Scientist: The target is bacterial large ribosomal subunit protein bL17: MRHLKTGRKLNRTASHRKALFRNLAASLLSHESIKTTNPKALELRRVADRLISLAKSNTPHAIRLAFAYLRDKAVVKKLFTDIGGRYAGVNGGYTRVLKIGPRKGDAAPMAIIELTQRKDQKEREQERKQQKEKKQKKAKQEKAV

The starting minibinder is: DEEEEKEEEKKKAIEEFFKKMFKELIKYLENIDDDGDDDDEFINVIDKFEEKYDEYYRKVISQ

A model of the two together, with the target as the first chain:
Amino acid sequence: MRHLKTGRKLNRTASHRKALFRNLAASLLSHESIKTTNPKALELRRVADRLISLAKSNTPHAIRLAFAYLRDKAVVKKLFTDIGGRYAGVNGGYTRVLKIGPRKGDAAPMAIIELTQRKDQKEREQERKQQKEKKQKKAKQEKAV
Amino acid sequence: DEEEEKEEEKKKAIEEFFKKMFKELIKYLENIDDDGDDDDEFINVIDKFEEKYDEYYRKVISQ
Repeated sequence: MRHLKTGRKLNRTASHRKALFRNLAASLLSHESIKTTNPKALELRRVADRLISLAKSNTPHAIRLAFAYLRDKAVVKKLFTDIGGRYAGVNGGYTRVLKIGPRKGDAAPMAIIELTQRKDQKEREQERKQQKEKKQKKAKQEKAV
Repeated sequence: DEEEEKEEEKKKAIEEFFKKMFKELIKYLENIDDDGDDDDEFINVIDKFEEKYDEYYRKVISQ
């Protein structure tokens, strides 16, 4: 029986890291923008990209895999019913990381990691219109809507 | 060739079935209770959907 875990106390750091990123992923998907350290933001981006890719496939297998990682029905529900649909036409680039400099106290390098397609659809529509047109007939300074 | 048309029909049938099942799966997800008390029921339902996908795929592919 190789799944018995006797005498494996030396691996508690790996379990702590897994639980940490499970919680960070749930927080990111729930709040859609969170602040964390640079190293955590970079790793969380990989986790979030995988989860969002699962949500785009819209299969029972993908839901099972996402739940096995997240262990939270509410987050899985939001992931598959809401977030995944936002990225239906996009291949990659599901998150962005914005470096915000050192934290006071210990000077840890901090970042904001957020979904590129957030619930604030007005901000996303404006950015998408700029990308789609580049510079419509106007200068880049003002967009009427 | 007739063989190519038959393979295209299988592909379309699988796509239509998956599209139909996806609609039902999303409907289920939208109606689930966010409370964590029924995780076993959630998994059982997901497993039933997975079984339907697998059965249909095997049936079409084996033809």

Colleague: Every structure and binding outcome here is a computed prediction, not a measurement.

Scientist: Binder L25 touches target P60 and I63, D39 touches target F67 and K73, and E50 touches target P60, H61 and R64. Is the L25H/D39F/E50N variant predicted to bind more strongly?

Colleague: No, it appears far weaker than the start, with no reliable pose. Removing acids that pair with K73 and R64 while making a hydrophobic contact polar may be responsible.

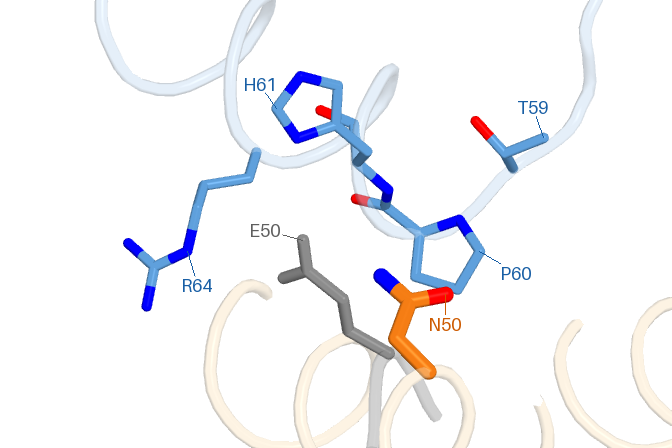
E50N overlaid on the earlier pose near target H61 and R64, with the old side chain gray, the new orange and target residues blue. Each close-up shows one of several predicted models, with close polar atoms joined by dashes; the text follows the consensus of the predictions, so the two can differ.

Scientist: L25 lies against target P60 and I63, and I43 against target F67. Is L25M/I43V favourable or unfavourable?

Colleague: Neither; it is predicted to be neutral. Both replacements keep those partners, suggesting some tolerance for other hydrophobic side chains. The start remains the running best.

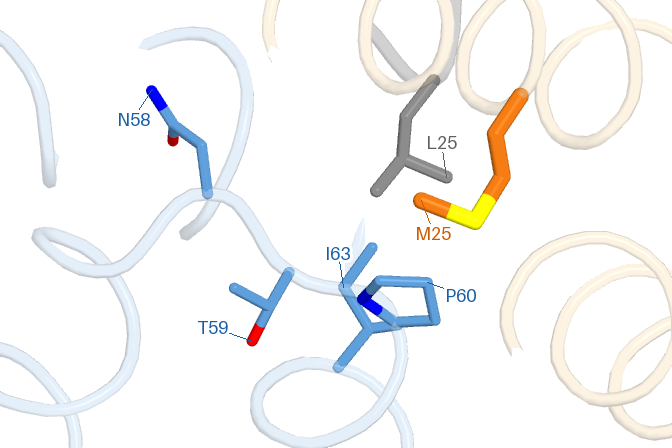
L25M beside target P60 and I63.

Scientist: F22 touches target N58, E30 meets target K77 and T81, and D38 pairs with target K73. Will F22Y/E30K/D38S let the binder engage more strongly?

Colleague: Yes, more strongly in the prediction, making this the running best. Y22 adds target T59, K30 keeps the backbone hydrogen bond to K77, and binder D37 gains one to K73. These may offset the salt bridges lost at binder positions 34, 38 and 50, though no mutation is isolated.

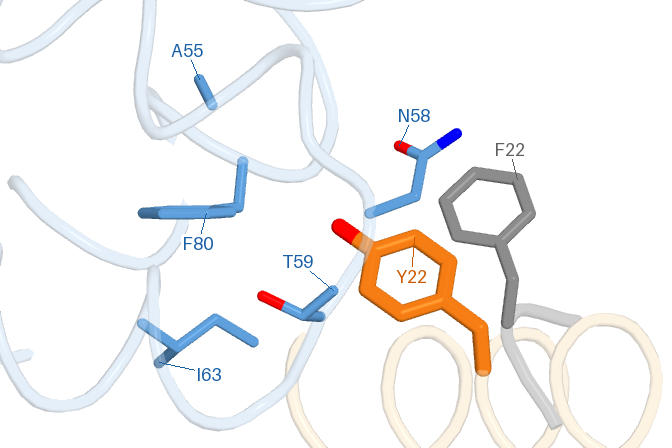
F22Y beside target N58 and T59.

Scientist: Y22 touches target N58 and T59, I32 target K77, and E50 target P60 and H61. Is Y22I/I32V/E50P predicted to bind more strongly?

Colleague: No, it appears far weaker. Although V32 reaches target K73, I22 loses T59 and P50 loses H61. Proline may also distort the binder's second helix.

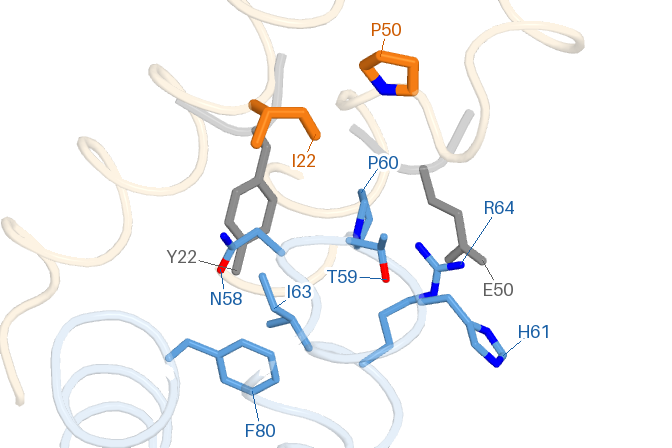
Y22I and E50P near target N58, T59, P60 and H61.

Scientist: L29 touches target T81, D34 grazes target K73 and A74, and F42 rests on target F67 and K73. Is L29F/D34S/F42I favourable or unfavourable?

Colleague: Strongly unfavourable, as modelled. F29 shifts to target I63, V76 and K77, and S34 makes a backbone hydrogen bond to K73, but I42 loses F67. That lost aromatic packing may outweigh the gains.

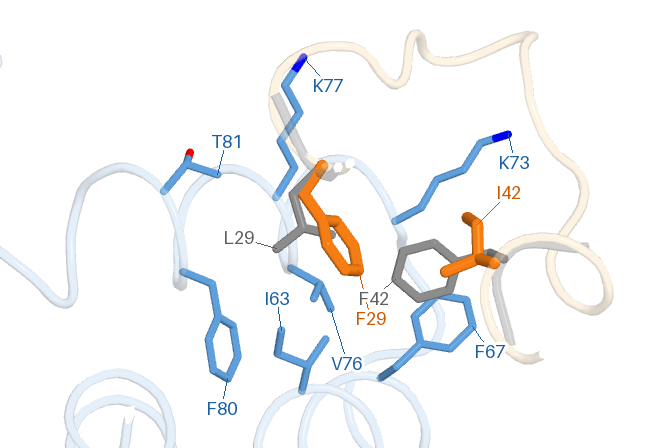
L29F and F42I near target I63, F67 and V76.

Scientist: I26 grazes target F80 and T81, L29 touches T81, and I46 meets target P60, I63 and R64. Will I26T/L29Y/I46L strengthen engagement?

Colleague: No, predicted binding is far weaker, and the pose is uncertain. Added hydroxyls and altered shapes may suit this largely hydrophobic patch poorly.

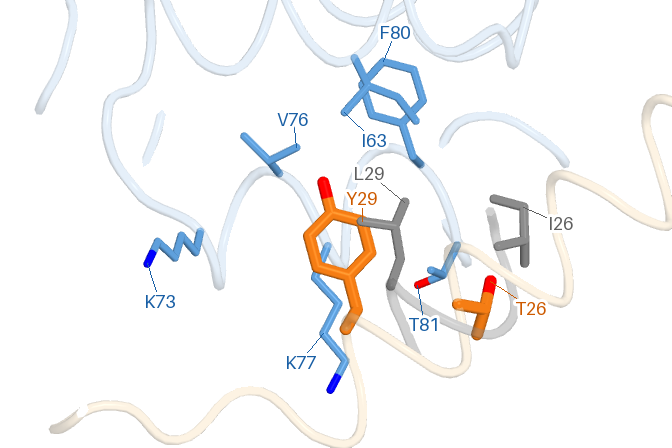
L29Y and I26T near target I63, F80 and T81.

Scientist: L29 sits against target T81, and F49 against target P60. Is L29I/F49Y predicted to bind more strongly?

Colleague: No, it appears comparable and is not kept. I29 exchanges T81 for target I63 and K77, perhaps an even trade, while Y49 keeps a ring on P60.

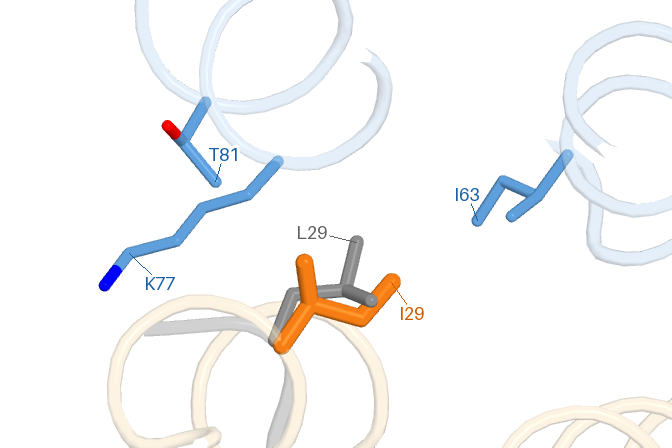
L29I near target I63, K77 and T81, with the old binder overlaid on the new pose.

Scientist: Y22 touches target N58 and T59, D34 skims target K73 and A74, and F42 meets target F67 and K73. Is Y22V/D34E/F42L favourable or unfavourable?

Colleague: The prediction is strongly unfavourable. E34 gains a salt bridge to target K77, but V22 loses T59 and L42 loses K73. The smaller side chains probably cover less surface than the rings.

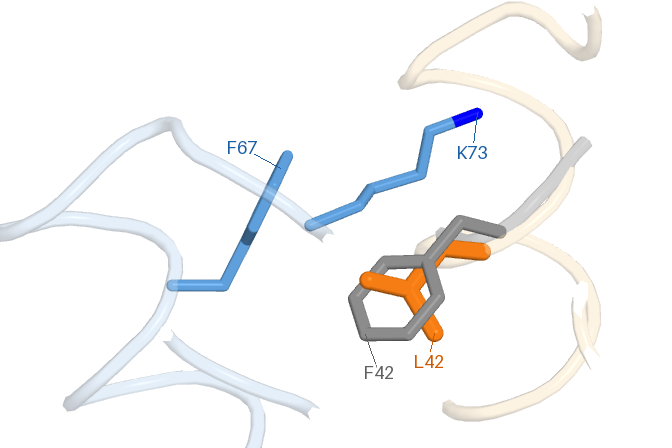
F42L near target F67 and K73, with the old binder overlaid on the new pose.

Scientist: In the binder's loop, D34 skims target K73 and A74, and D37 makes a backbone hydrogen bond to K73. In its second helix, I43 touches target F67. Will D34P/D37V/I43L strengthen engagement?

Colleague: Yes, predicted binding is stronger, and all three carry forward. P34 nestles against target K73, A74 and K77, while V37 and L43 preserve the earlier contacts. Binder D39 and E50 regain salt bridges, and I26 reaches target F80. Proline may steady the loop, though its share is uncertain.

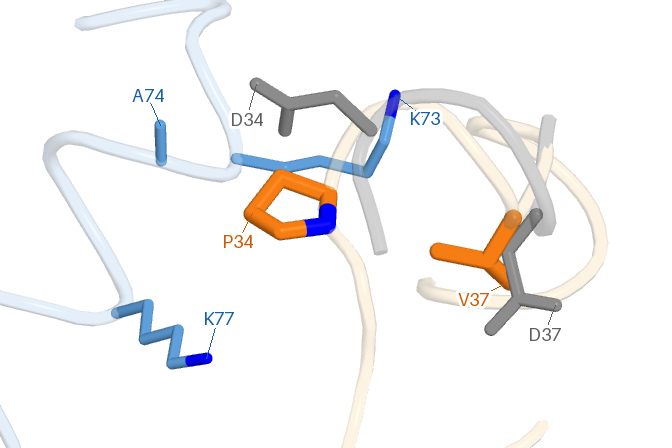
D34P and D37V beside target K73, A74 and K77.

Scientist: K30 and V37 make backbone hydrogen bonds to target K77 and K73 respectively, and L43 touches target F67. Is K30L/V37N/L43Y predicted to bind more strongly?

Colleague: No, it appears far weaker, without a dependable pose. Tyrosine might crowd F67, but there are no contacts to establish a cause.

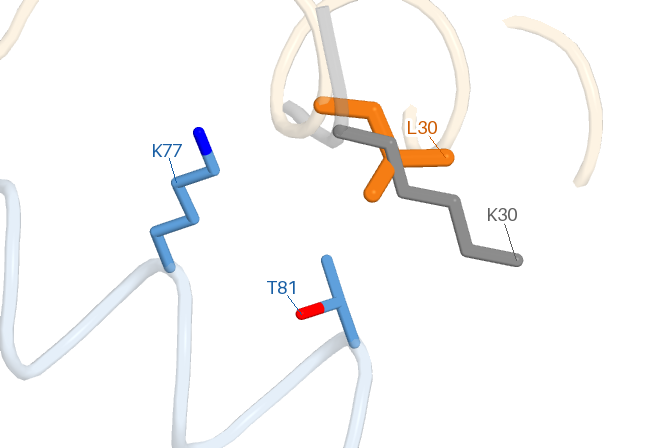
K30L near target K77 and T81.

Scientist: F42 touches target F67 and K73, I46 target P60 and I63, and F49 also P60. Is F42M/I46V/F49L favourable or unfavourable?

Colleague: Unfavourable, as computed. M42 keeps its partners, but V46 loses I63 and L49 has no lasting contact. Smaller side chains seem to leave this patch underpacked.

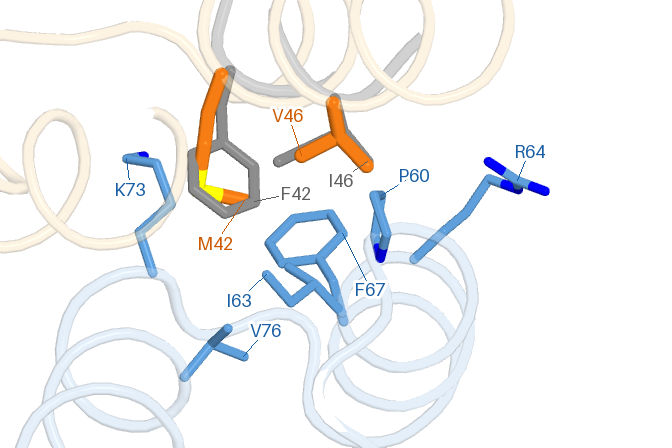
F42M and I46V near target P60, I63, F67 and K73.

Scientist: Binder K6 has no lasting contact, I32 makes a backbone hydrogen bond to target K77, and F49 touches target P60. Will K6R/I32M/F49Y strengthen engagement?

Colleague: Yes, stronger binding is predicted, and this becomes the running best. M32 keeps the bond and also lies against K77, Y49 stays on P60, and R6 remains uninvolved. Flexible methionine may fit along lysine's hydrocarbon stem, but no variant tests it alone.

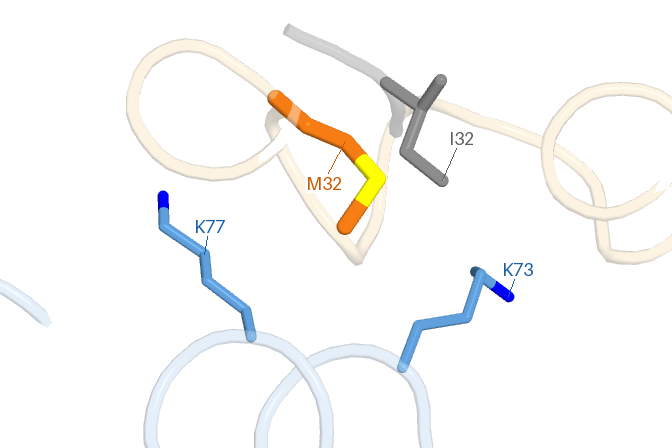
I32M beside target K73 and K77.

Scientist: Y22 touches target N58 and T59, L25 target P60 and I63, and E50 target P60, H61 and R64. Is Y22F/L25A/E50D predicted to bind more strongly?

Colleague: No, it appears far weaker. F22 keeps its partners and adds target F80, but A25 loses I63, and D50 merely rests against H61. Shorter reach at binder positions 25 and 50 is a plausible cause.

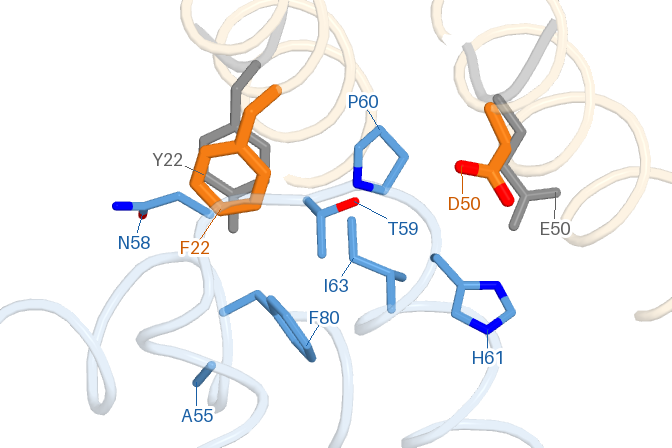
Y22F and E50D near target N58, T59, H61 and F80.

Scientist: I26 touches target F80, F42 target F67 and K73, and I46 target I63 and R64. Is I26V/F42Y/I46M favourable or unfavourable?

Colleague: Strongly unfavourable in the prediction. Y42 keeps its partners, but V26 loses F80, M46 loses R64, and binder M32 and P34 stop packing against target K77. Modest shape changes may together loosen the fit.

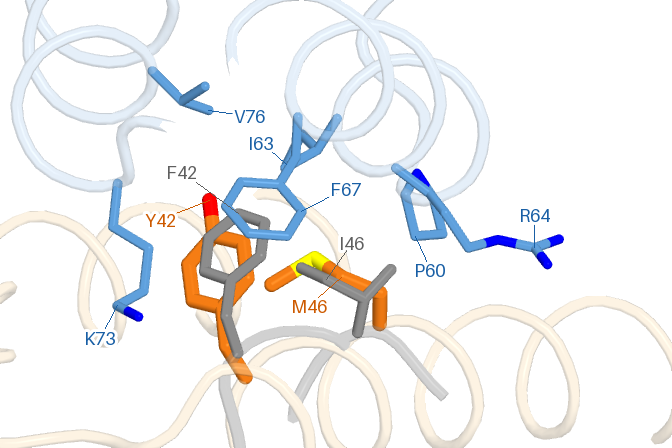
F42Y and I46M near target I63, R64, F67 and K73.

Scientist: E50 hydrogen-bonds to target H61 and pairs with target R64, and both E50 and Y53 touch target P60. Will E50M/Y53E strengthen engagement?

Colleague: Yes, modelled binding is stronger, and both carry forward. M50 lies against P60 and H61, E53 keeps P60, and binder L43 reaches R64. Nonpolar packing may compensate for the lost polar bonds, while E53 preserves the net charge facing a basic target.

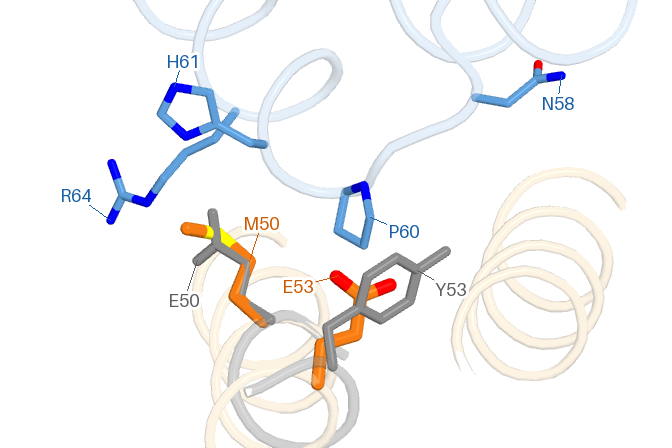
E50M and Y53E beside target P60, H61 and R64.

Scientist: Binder E9, Y28 and D35 make no lasting target contact. Is E9R/Y28F/D35E predicted to bind more strongly?

Colleague: No, it appears comparable, probably because the replacements also lack stable contacts. The running best stands.

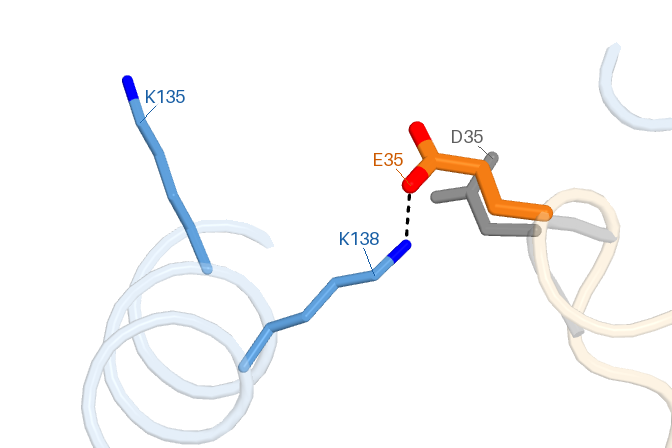
D35E with target K135 and K138.

Scientist: D39 touches target F67 and pairs with target K73, while E53 touches target P60. Is D39R/E53P favourable or unfavourable?

Colleague: Strongly unfavourable by prediction, with no trustworthy pose. Arginine may repel K73, and proline may disrupt the second helix.

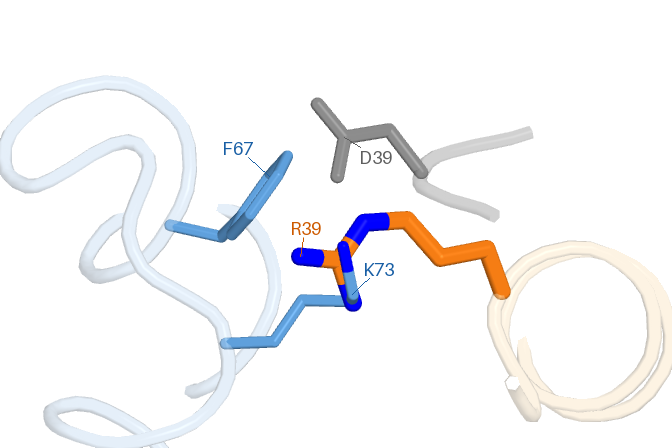
D39R overlaid on the earlier pose near target F67 and K73.

Scientist: Which design is best overall?

Colleague: The one carrying K6R, F22Y, E30K, I32M, D34P, D37V, D38S, I43L, F49Y, E50M and Y53E, predicted to bind far more strongly than the start: DEEEEREEEKKKAIEEFFKKMYKELIKYLKNMDPDGVSDDEFLNVIDKYMEKEDEYYRKVISQ

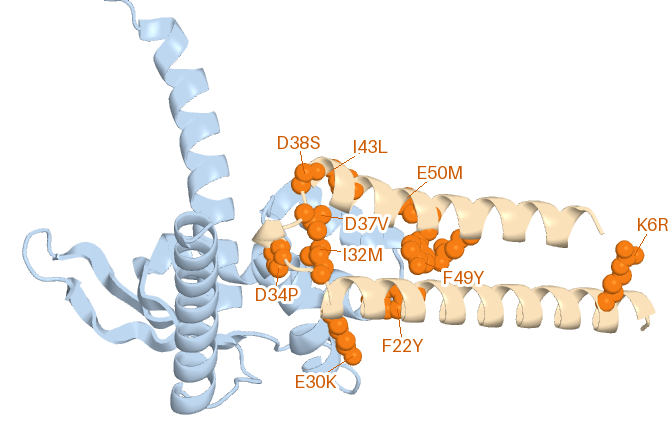
The final complex, with the target pale blue, the binder pale orange and side chains that differ from the start as orange spheres.

Scientist: What does this target want from a binder?

Colleague: The predictions favour broad hydrophobic coverage, though the mutations come in groups, so individual preferences are inferences. Around target P60, H61 and I63, they favour substantial side chains: binder L25, I46 and M50, with an aromatic at 49. They also favour binder Y22 against target N58 and T59, F42 and an aliphatic residue at 43 against target F67, and I26 and L29 near target F80 and T81.

Around target K73 and K77, they favour backbone hydrogen bonds and close packing from a loop bearing M32 and P34. Binder acids D39 and D47 pair with target K73 and R64, while the salt bridges from positions 34, 38 and 50 appear dispensable. The predictions argue against proline in the second helix, removing the acid at 39, aromatic bulk at 29, and shorter side chains at 22, 25, 42, 46 or 50.